The site on this cyanobacterial acyltransferase poses a problem of mixed chemistry. Nonpolar side chains lie among charged groups and loops with exposed backbone, so a binder must cover the greasy surfaces while replacing the hydrogen bonds that polar groups would otherwise make to water. The candidate is a 63-residue minibinder that meets the site with two helices.

Target sequence: MLELLRHQIRCPGLPLAVYREVAAHLRQVPGVDVGLVSQTAASFDYHQSQVGGLWIQYADASDALSRERVNQILAYYQNRYGAWEAETSQEMP

Starting binder: PSKEEVIRFYKEDFQEDVKWIREEVYRLLPGASEAERQRVIKEMVARLRREYEELEREALRNL

Folding the sequences together gives this model.
């Protein structure tokens, strides 16, 4: 059984409306799946952010074209809204 | 896109994000009173509305 690791990213202060737009663009890239990250009860602060970030999953981790296209899209939004920060996709005990 | 199409697009996306907000509030505050959940939803939706108004304004400015 293959387990696909989701890469989580977030942009501090990025509005939910913009996250929805970003997700729509990323989902158009062949072999890429993406969704919004729900907040956790421990980190929930609706005054700061309404979304925990994005998760991105590649069907083929070695597909350089898909990764480059995703990076181009993310760079477009980074230039407008601020840097993307990576989150640990799994936390070790 | 026409002015009317831009307005419709952002209205539709706003409604989808209102659904997202409601689902999140019920998931994250399951022990809160209904009144408290509705207050939080109202605050989050008000913020969302301002976000969409700004995005729509920028889009119309760029037509």
């Amino acid at each position: 059984m293959l387990e696909l690791l989701r890469h989580q990213i977030r942009c501090p202060g990025l509005p939910l409306a913009v996250y929805r737009e970003v997700a729509a663009h990323l989902r158009q890239v062949p072999g890429v799946d993406v969704g919004l990250v729900s907040q956790t009860a421990a980190s929930f602060d609706y005054h700061q952010s309404q979304v925990g970030g994005l998760w991105i999953q590649y069907a083929d981790a070695s597909d350089a074209l898909s990764r480059e296209r995703v990076n181009q899209i993310l760079a477009y939004y980074q230039n407008r809204y601020g840097a993307w920060e990576a989150e640990t996709s799994q936390e070790m005990p | 896109p026409s002015k009317e199409e831009v307005i419709r697009f952002y209205k539709e996306d706003f409604q989808e994000d209102v659904k997202w907000i409601r689902e999140e509030v019920y998931r994250l505050l399951p022990g809160a009173s209904e009144a408290e959940r509705q207050r939080v939803i109202k605050e989050m939706v008000a913020r969302l509305r301002r976000e969409y108004e700004e995005l729509e304004r920028e889009a119309l400015r760029n037509l």

All structures and outcomes here are computed predictions, and none has been checked by experiment.

## Trial 1: positions 44 and 47

Problem: What happens with M to Q at position 44 and R to H at position 47, in the binder's second helix?

Solution: The variant ranks far worse than the start. M44 originally rests against target Y46 and Q50, while R47 hydrogen-bonds to the backbone of that loop. The variant cannot be placed reliably, so its new contacts are unknown.

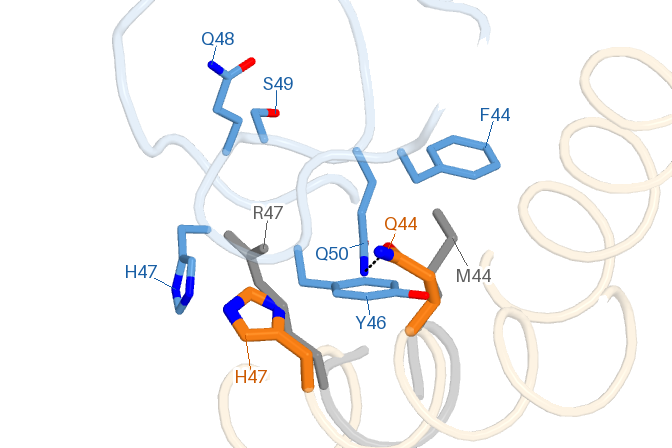
M to Q at position 44 and R to H at position 47 near target Y46 and Q50, with old side chains gray, new ones orange and target residues blue. Only one of the repeated predictions is pictured each time, with dashes for its possible hydrogen bonds; the description keeps to bonds found in a majority of the models.

## Trial 2: position 28

Problem: How does L to Q at position 28, late in the first helix, fare?

Solution: It is predicted to bind better and is carried forward. Leucine lies against target Q39, T40, A41 and F44. Glutamine keeps the F44 contact and hydrogen-bonds to the Q39 backbone, as binder E24 now does too. Satisfying this polar backbone seems to repay the lost packing.

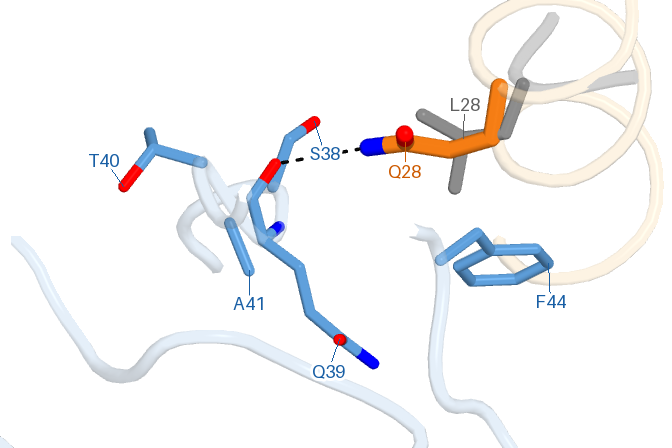
L to Q at position 28, beside target Q39 and F44.

## Trial 3: positions 51 and 58

Problem: What follows from E to R at position 51 and E to V at position 58, both in the second helix?

Solution: Predicted binding is far worse, with no dependable model of the complex. In the best design so far, E51 touches target P15 and hydrogen-bonds to the A17 backbone, while E58 forms a salt bridge with target R80. Neither replacement has a side chain that accepts hydrogen bonds, which may matter.

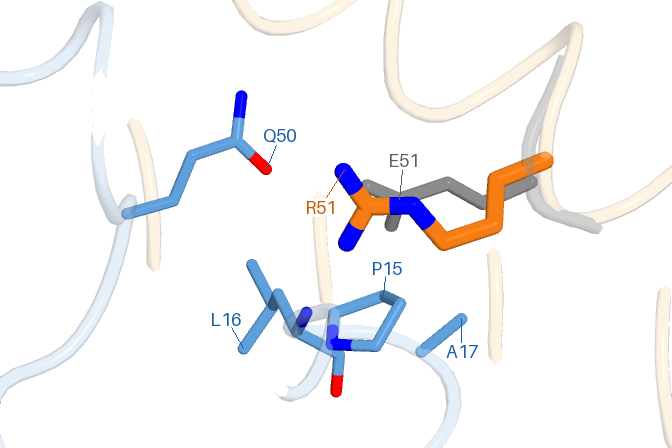
E to R at position 51, overlaid on the earlier design's pose near target P15 and A17.

## Trial 4: positions 20 and 29

Problem: What about W to L at position 20, in the first helix, with L to Y at position 29, in the connecting loop?

Solution: The pair is predicted to be severely damaging and leaves the binding mode uncertain. Binder W20 spans target L36, S38, Q50 and V51, and binder L29 meets target F44. Leucine probably cannot cover the same area as tryptophan, though the loop substitution may contribute.

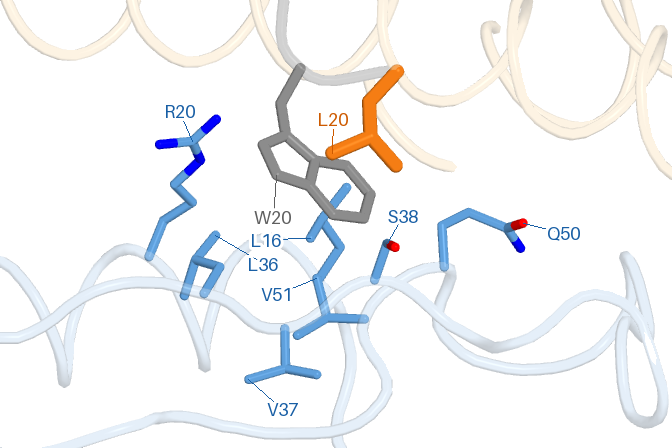
W to L at position 20, among target L36, S38, Q50 and V51.

## Trial 5: position 16

Problem: What is the effect of E to G at position 16, in the first helix?

Solution: It is expected to reduce affinity sharply, and no convincing complex emerges. Glycine removes a side chain that leans on target R20 and makes the backbone more flexible. Either could matter in this particular sequence.

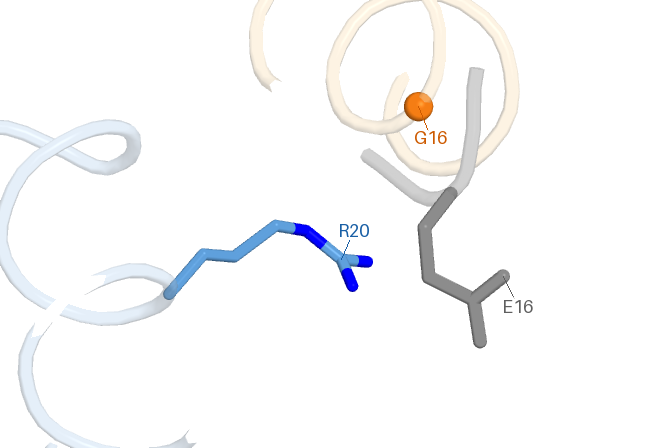
E to G at position 16, opposite target R20.

## Trial 6: positions 20 and 43

Problem: How do W to Y at position 20 and E to K at position 43, one in each helix, rank?

Solution: They rank far worse, without a trustworthy placement. Tyrosine is aromatic but may be too small to fill tryptophan's place between target L36 and Q50. Binder E43, which hydrogen-bonds to target Y46, is also replaced, so the cause is not isolated.

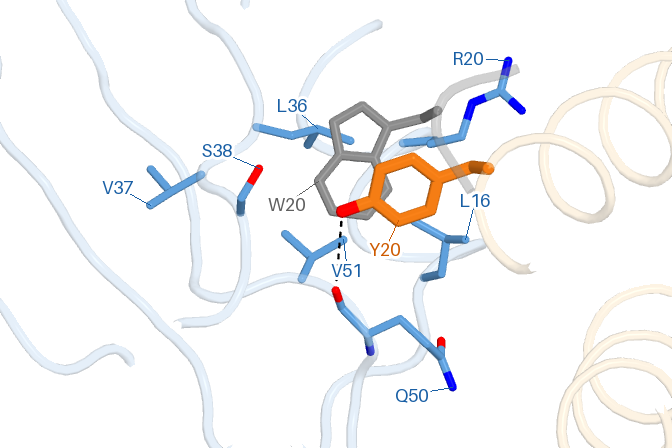
W to Y at position 20, near target L36, S38 and Q50.

## Trial 7: positions 51 and 52

Problem: What comes of E to K at position 51 with Y to W at position 52?

Solution: These neighbours are together predicted to be strongly deleterious, and their new contacts are unresolved. The original residues sit against target P15 and A17, where a helix begins. A positive charge may suit that helix end poorly, or tryptophan may crowd it.

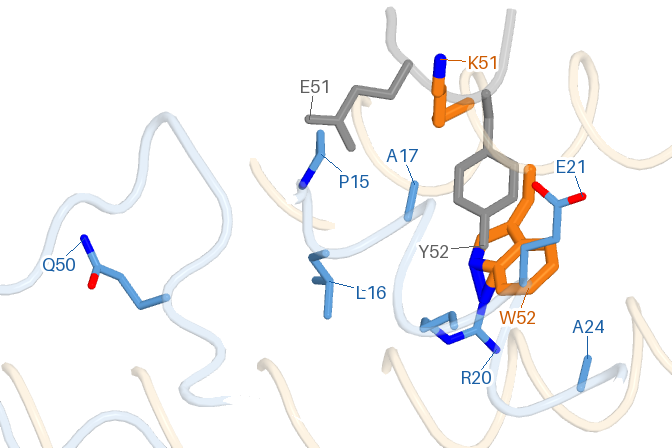
E to K at position 51 and Y to W at position 52, facing target P15 and A17.

## Trial 8: position 47

Problem: How does the binder respond to R to G at position 47?

Solution: It is predicted to bind worse. Arginine hydrogen-bonds to the backbone of target Y46 and H47, whereas glycine makes no lasting contact. Binder M44 and E51 also lose hydrogen bonds, to target Q50 and A17 respectively, suggesting that glycine loosens this stretch of helix.

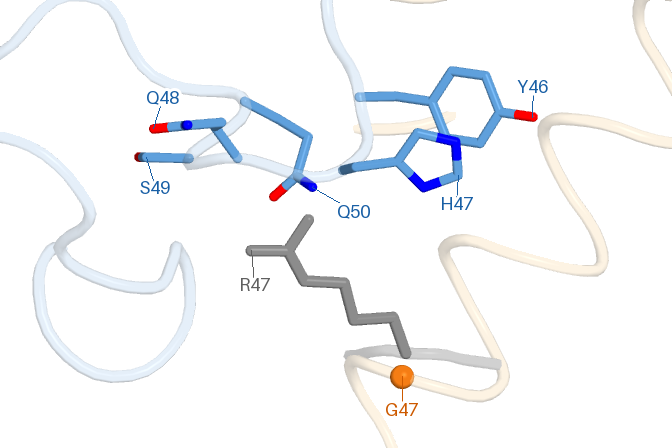
R to G at position 47, alongside target Y46, H47 and Q50.

## Trial 9: positions 24 and 55

Problem: What do E to D at position 24, in the first helix, and L to M at position 55, in the second, do?

Solution: They are expected to reduce affinity greatly, and the modelled complex is unreliable. Binder E24 hydrogen-bonds to target S38 and the Q39 backbone, while L55 touches target A17. Aspartate may fall short of those partners, and flexible methionine may fit less snugly than leucine.

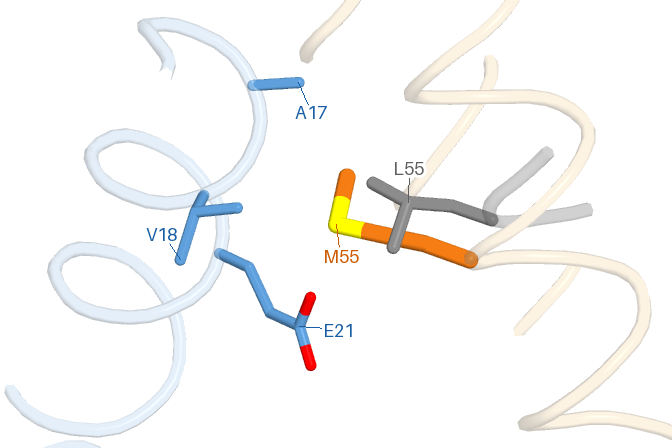
L to M at position 55, near target A17, V18 and E21.

## Trial 10: positions 24 and 48

Problem: Where does E to P at position 24 with L to Q at position 48 leave the design?

Solution: It ranks far worse, with no clear bound arrangement. Proline cannot make the side-chain hydrogen bonds of binder E24 and tends to kink helices. In the second helix, glutamine puts a polar group where L48 meets nonpolar target L16 and A17. Both are plausible causes.

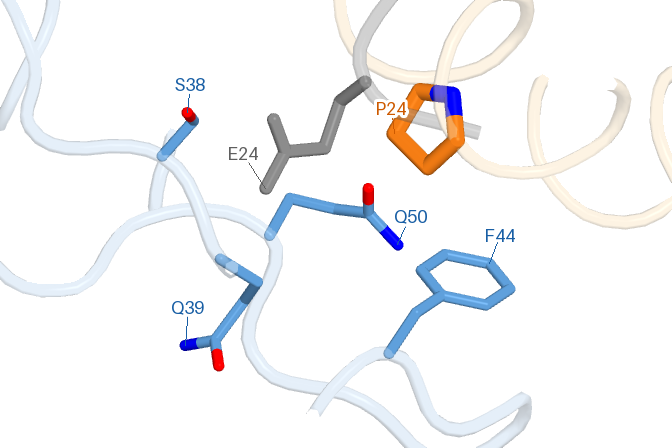
E to P at position 24, beside target S38 and Q39.

## Trial 11: positions 17 and 44

Problem: What results from D to G at position 17, in the first helix, and M to L at position 44?

Solution: The pair is predicted to be beneficial, and both substitutions are kept. Glycine gives up a salt bridge to target R20, but binder D13 forms one instead, and binder Y10 and L55 gain contacts with target E21. Leucine still covers target Y46 and Q50, although the hydrogen bonds from binder positions 43 and 44 disappear. The interface appears to resettle favorably, with neither substitution separately creditable.

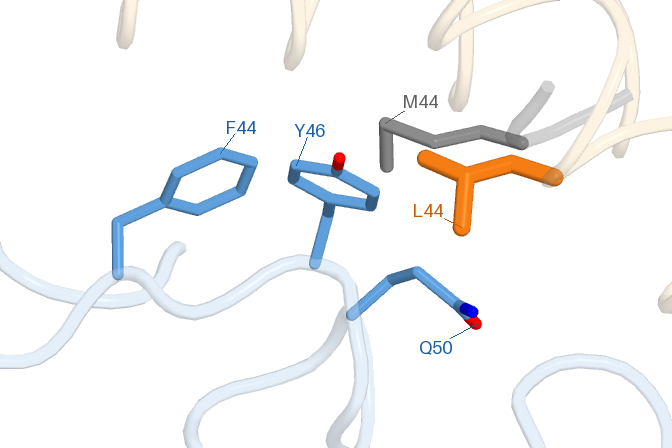
M to L at position 44, near target F44, Y46 and Q50.

## Trial 12: positions 28 and 47

Problem: How do Q to F at position 28 and R to I at position 47 compare with the best design so far?

Solution: They are predicted to be roughly neutral and are not adopted. Both give up hydrogen bonds to the target's loop backbone. Phenylalanine lies against target Q39 and F44, and isoleucine only grazes Y46. A new bond from binder R27 to the Q39 backbone may compensate.

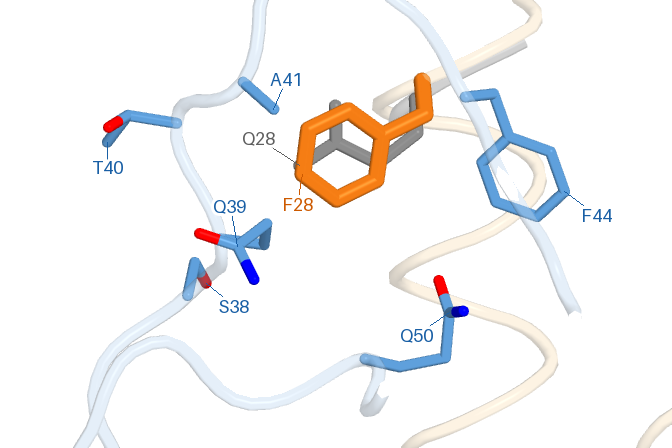
Q to F at position 28, next to target Q39 and F44.

## Trial 13: positions 16 and 24

Problem: What happens when E to G at position 16 is paired with E to Q at position 24?

Solution: The combination is expected to enhance affinity and becomes the best design so far. Glutamine preserves the hydrogen bond to target S38, and binder W20 gains one to the target Q50 backbone while leaving V51. Unlike in trial 5, binder E16 hardly reaches target R20 beforehand, so its loss may now cost less. Alternatively, Q24 may offset that cost.

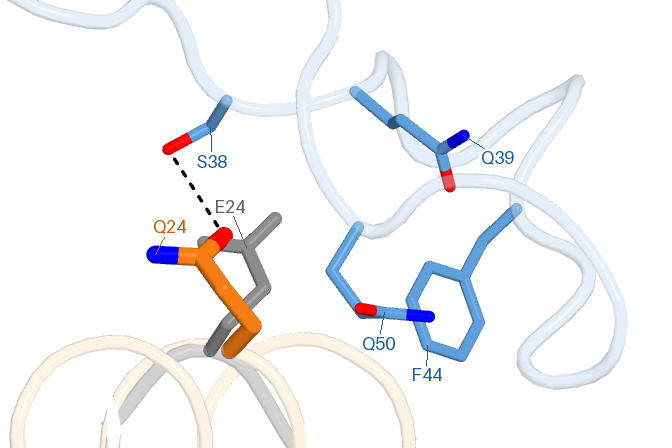
E to Q at position 24, near target S38 and Q50.

## Trial 14: position 21

Problem: What does I to Y at position 21, in the first helix, do?

Solution: It ranks worse. Tyrosine retains the contact with target L16 and adds Q50, but binder W20 loses its hydrogen bond to the Q50 backbone and trades target V37 and S38 for packing against Q50 and V51. The larger ring probably displaces its neighbour.

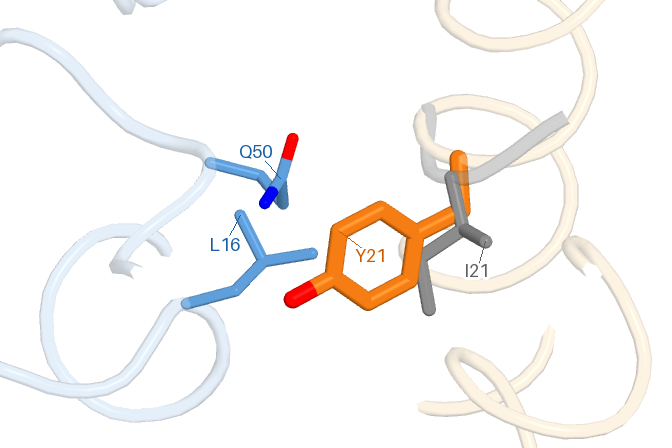
I to Y at position 21, with target L16 and Q50.

## Trial 15: positions 47 and 58

Problem: How do R to Q at position 47 and E to D at position 58 fare?

Solution: They are predicted to be tolerated, ranking about the same, and are not kept. Neither new side chain holds a contact. Binder R47 by now only brushes the target loop, and the salt bridge from E58 to target R80 apparently adds little.

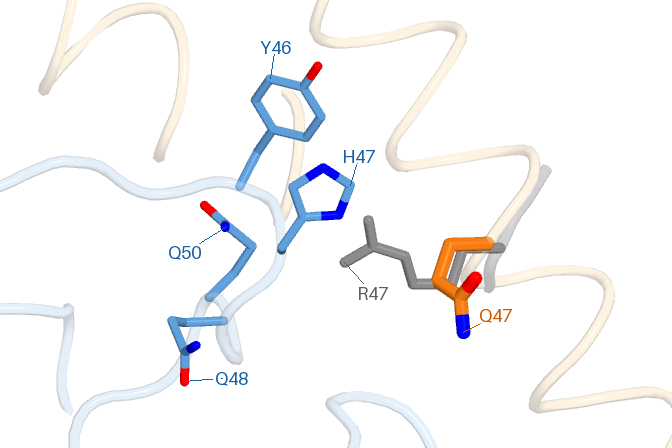
R to Q at position 47, near target Y46, H47 and Q48.

## Trial 16: position 58

Problem: What is the effect of reversing a charge, with E to K at position 58?

Solution: Predicted binding is essentially unchanged, and glutamate stays. The salt bridge to target R80 vanishes, and lysine just skims target Y81. Water probably competes well for this ion pair, limiting its value.

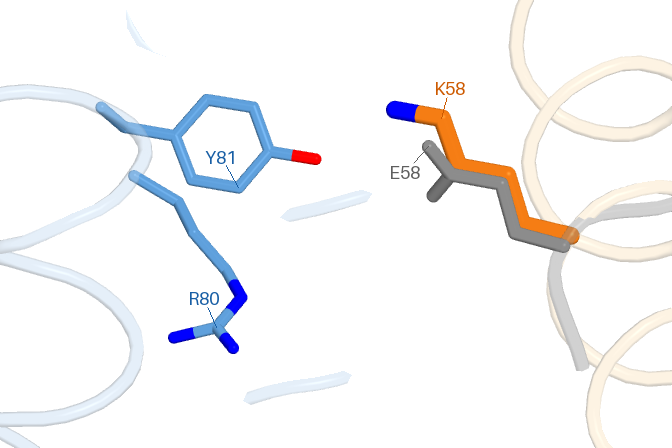
E to K at position 58, beside target R80 and Y81.

## Trial 17: position 55

Problem: What follows from L to F at position 55?

Solution: The substitution is predicted to be highly damaging. Both residues touch target A17 and V18, but phenylalanine exchanges E21 for Y81, and binder E51 loses its packing against A17. The ring may be too bulky, although these modest shifts do not fully explain so large a drop.

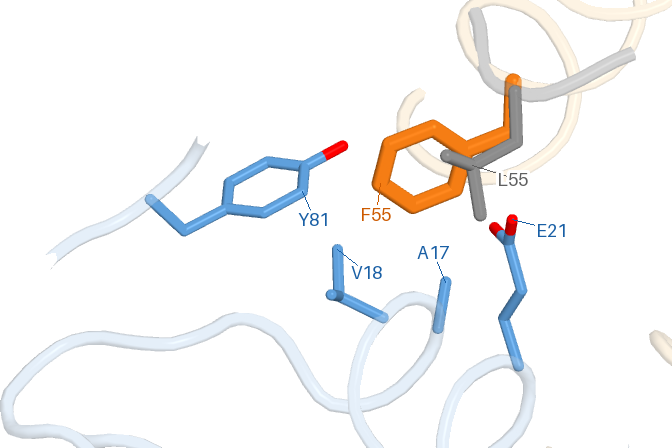
L to F at position 55, among target A17, V18, E21 and Y81.

## Trial 18: positions 13 and 27

Problem: What about D to Y at position 13 and R to Q at position 27, both in the first helix?

Solution: This variant is predicted to bind far worse. Tyrosine touches target A24 but forfeits aspartate's salt bridge and backbone hydrogen bond with target R20. Glutamine drops arginine's bond to target S38, and binder W20 loses its bond to target Q50. The combined polar losses probably outweigh the new contact.

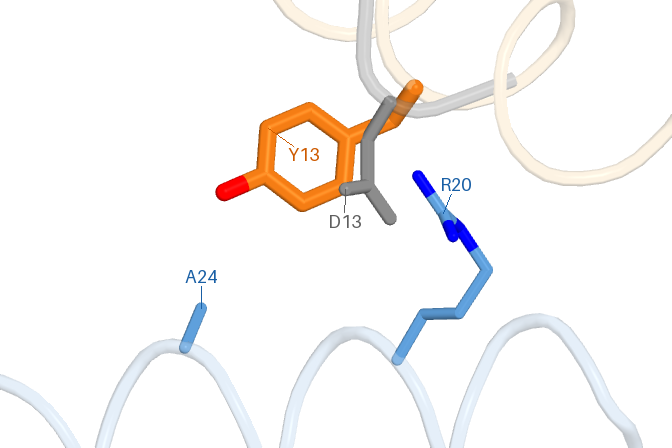
D to Y at position 13, near target R20 and A24.

## Trial 19: positions 29 and 52

Problem: How do L to V at position 29 and Y to L at position 52 rank?

Solution: They rank worse. Valine still meets target F44 and leucine still meets target A17, but the hydrogen bonds from binder Y52 to target R20 and from binder W20 to target Q50 are gone. The missing tyrosine hydroxyl is a plausible cause, though valine may contribute.

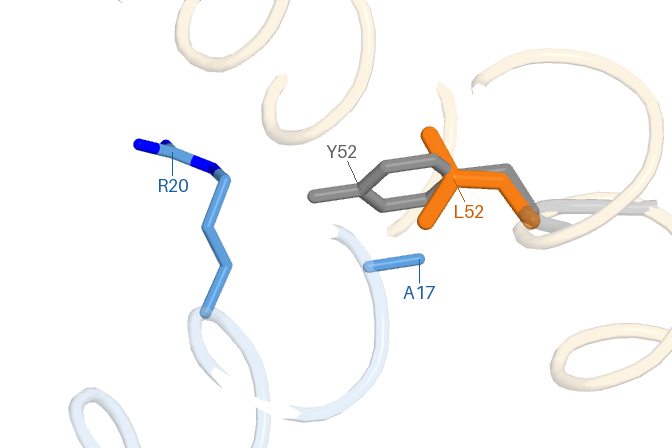
Y to L at position 52, facing target A17 and R20.

## What this target wants

The design from trial 13 is the overall best and ranks far better than the start. It carries the substituted residues G16, G17, Q24, Q28 and L44.

Final binder: PSKEEVIRFYKEDFQGGVKWIREQVYRQLPGASEAERQRVIKELVARLRREYEELEREALRNL

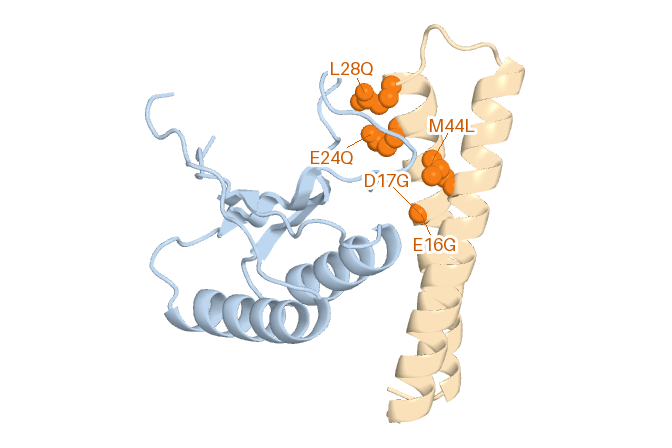
The final complex, with the target pale blue, the binder pale orange and the side chains that differ from the start as orange spheres.

The predictions favor a closely fitted nonpolar centre. Binder W20 covers target L16 and L36 to S38, while aliphatic I21, L48 and L55 surround target L16 to V18. Binder L29, V40 and L44 meet the target's loop aromatics, F44 and Y46.

Around that centre, they favor well-placed polar partners: binder D13 and Y52 for target R20, Q24 and R27 for target S38, Q28 for the target Q39 backbone, and E51 for the target A17 backbone. Many of these preferences, like that for W20, rest on paired substitutions. Position 58 is permissive, as is position 47 in the later designs.

The predictions argue against aromatic rings at binder positions 21 and 55 and glycine at 47. Less directly, they disfavor smaller residues at 20, positive charge at 51, and aspartate or proline at 24. Glycine at 16 depends on its neighbours, so it is best judged in the sequence that will carry it.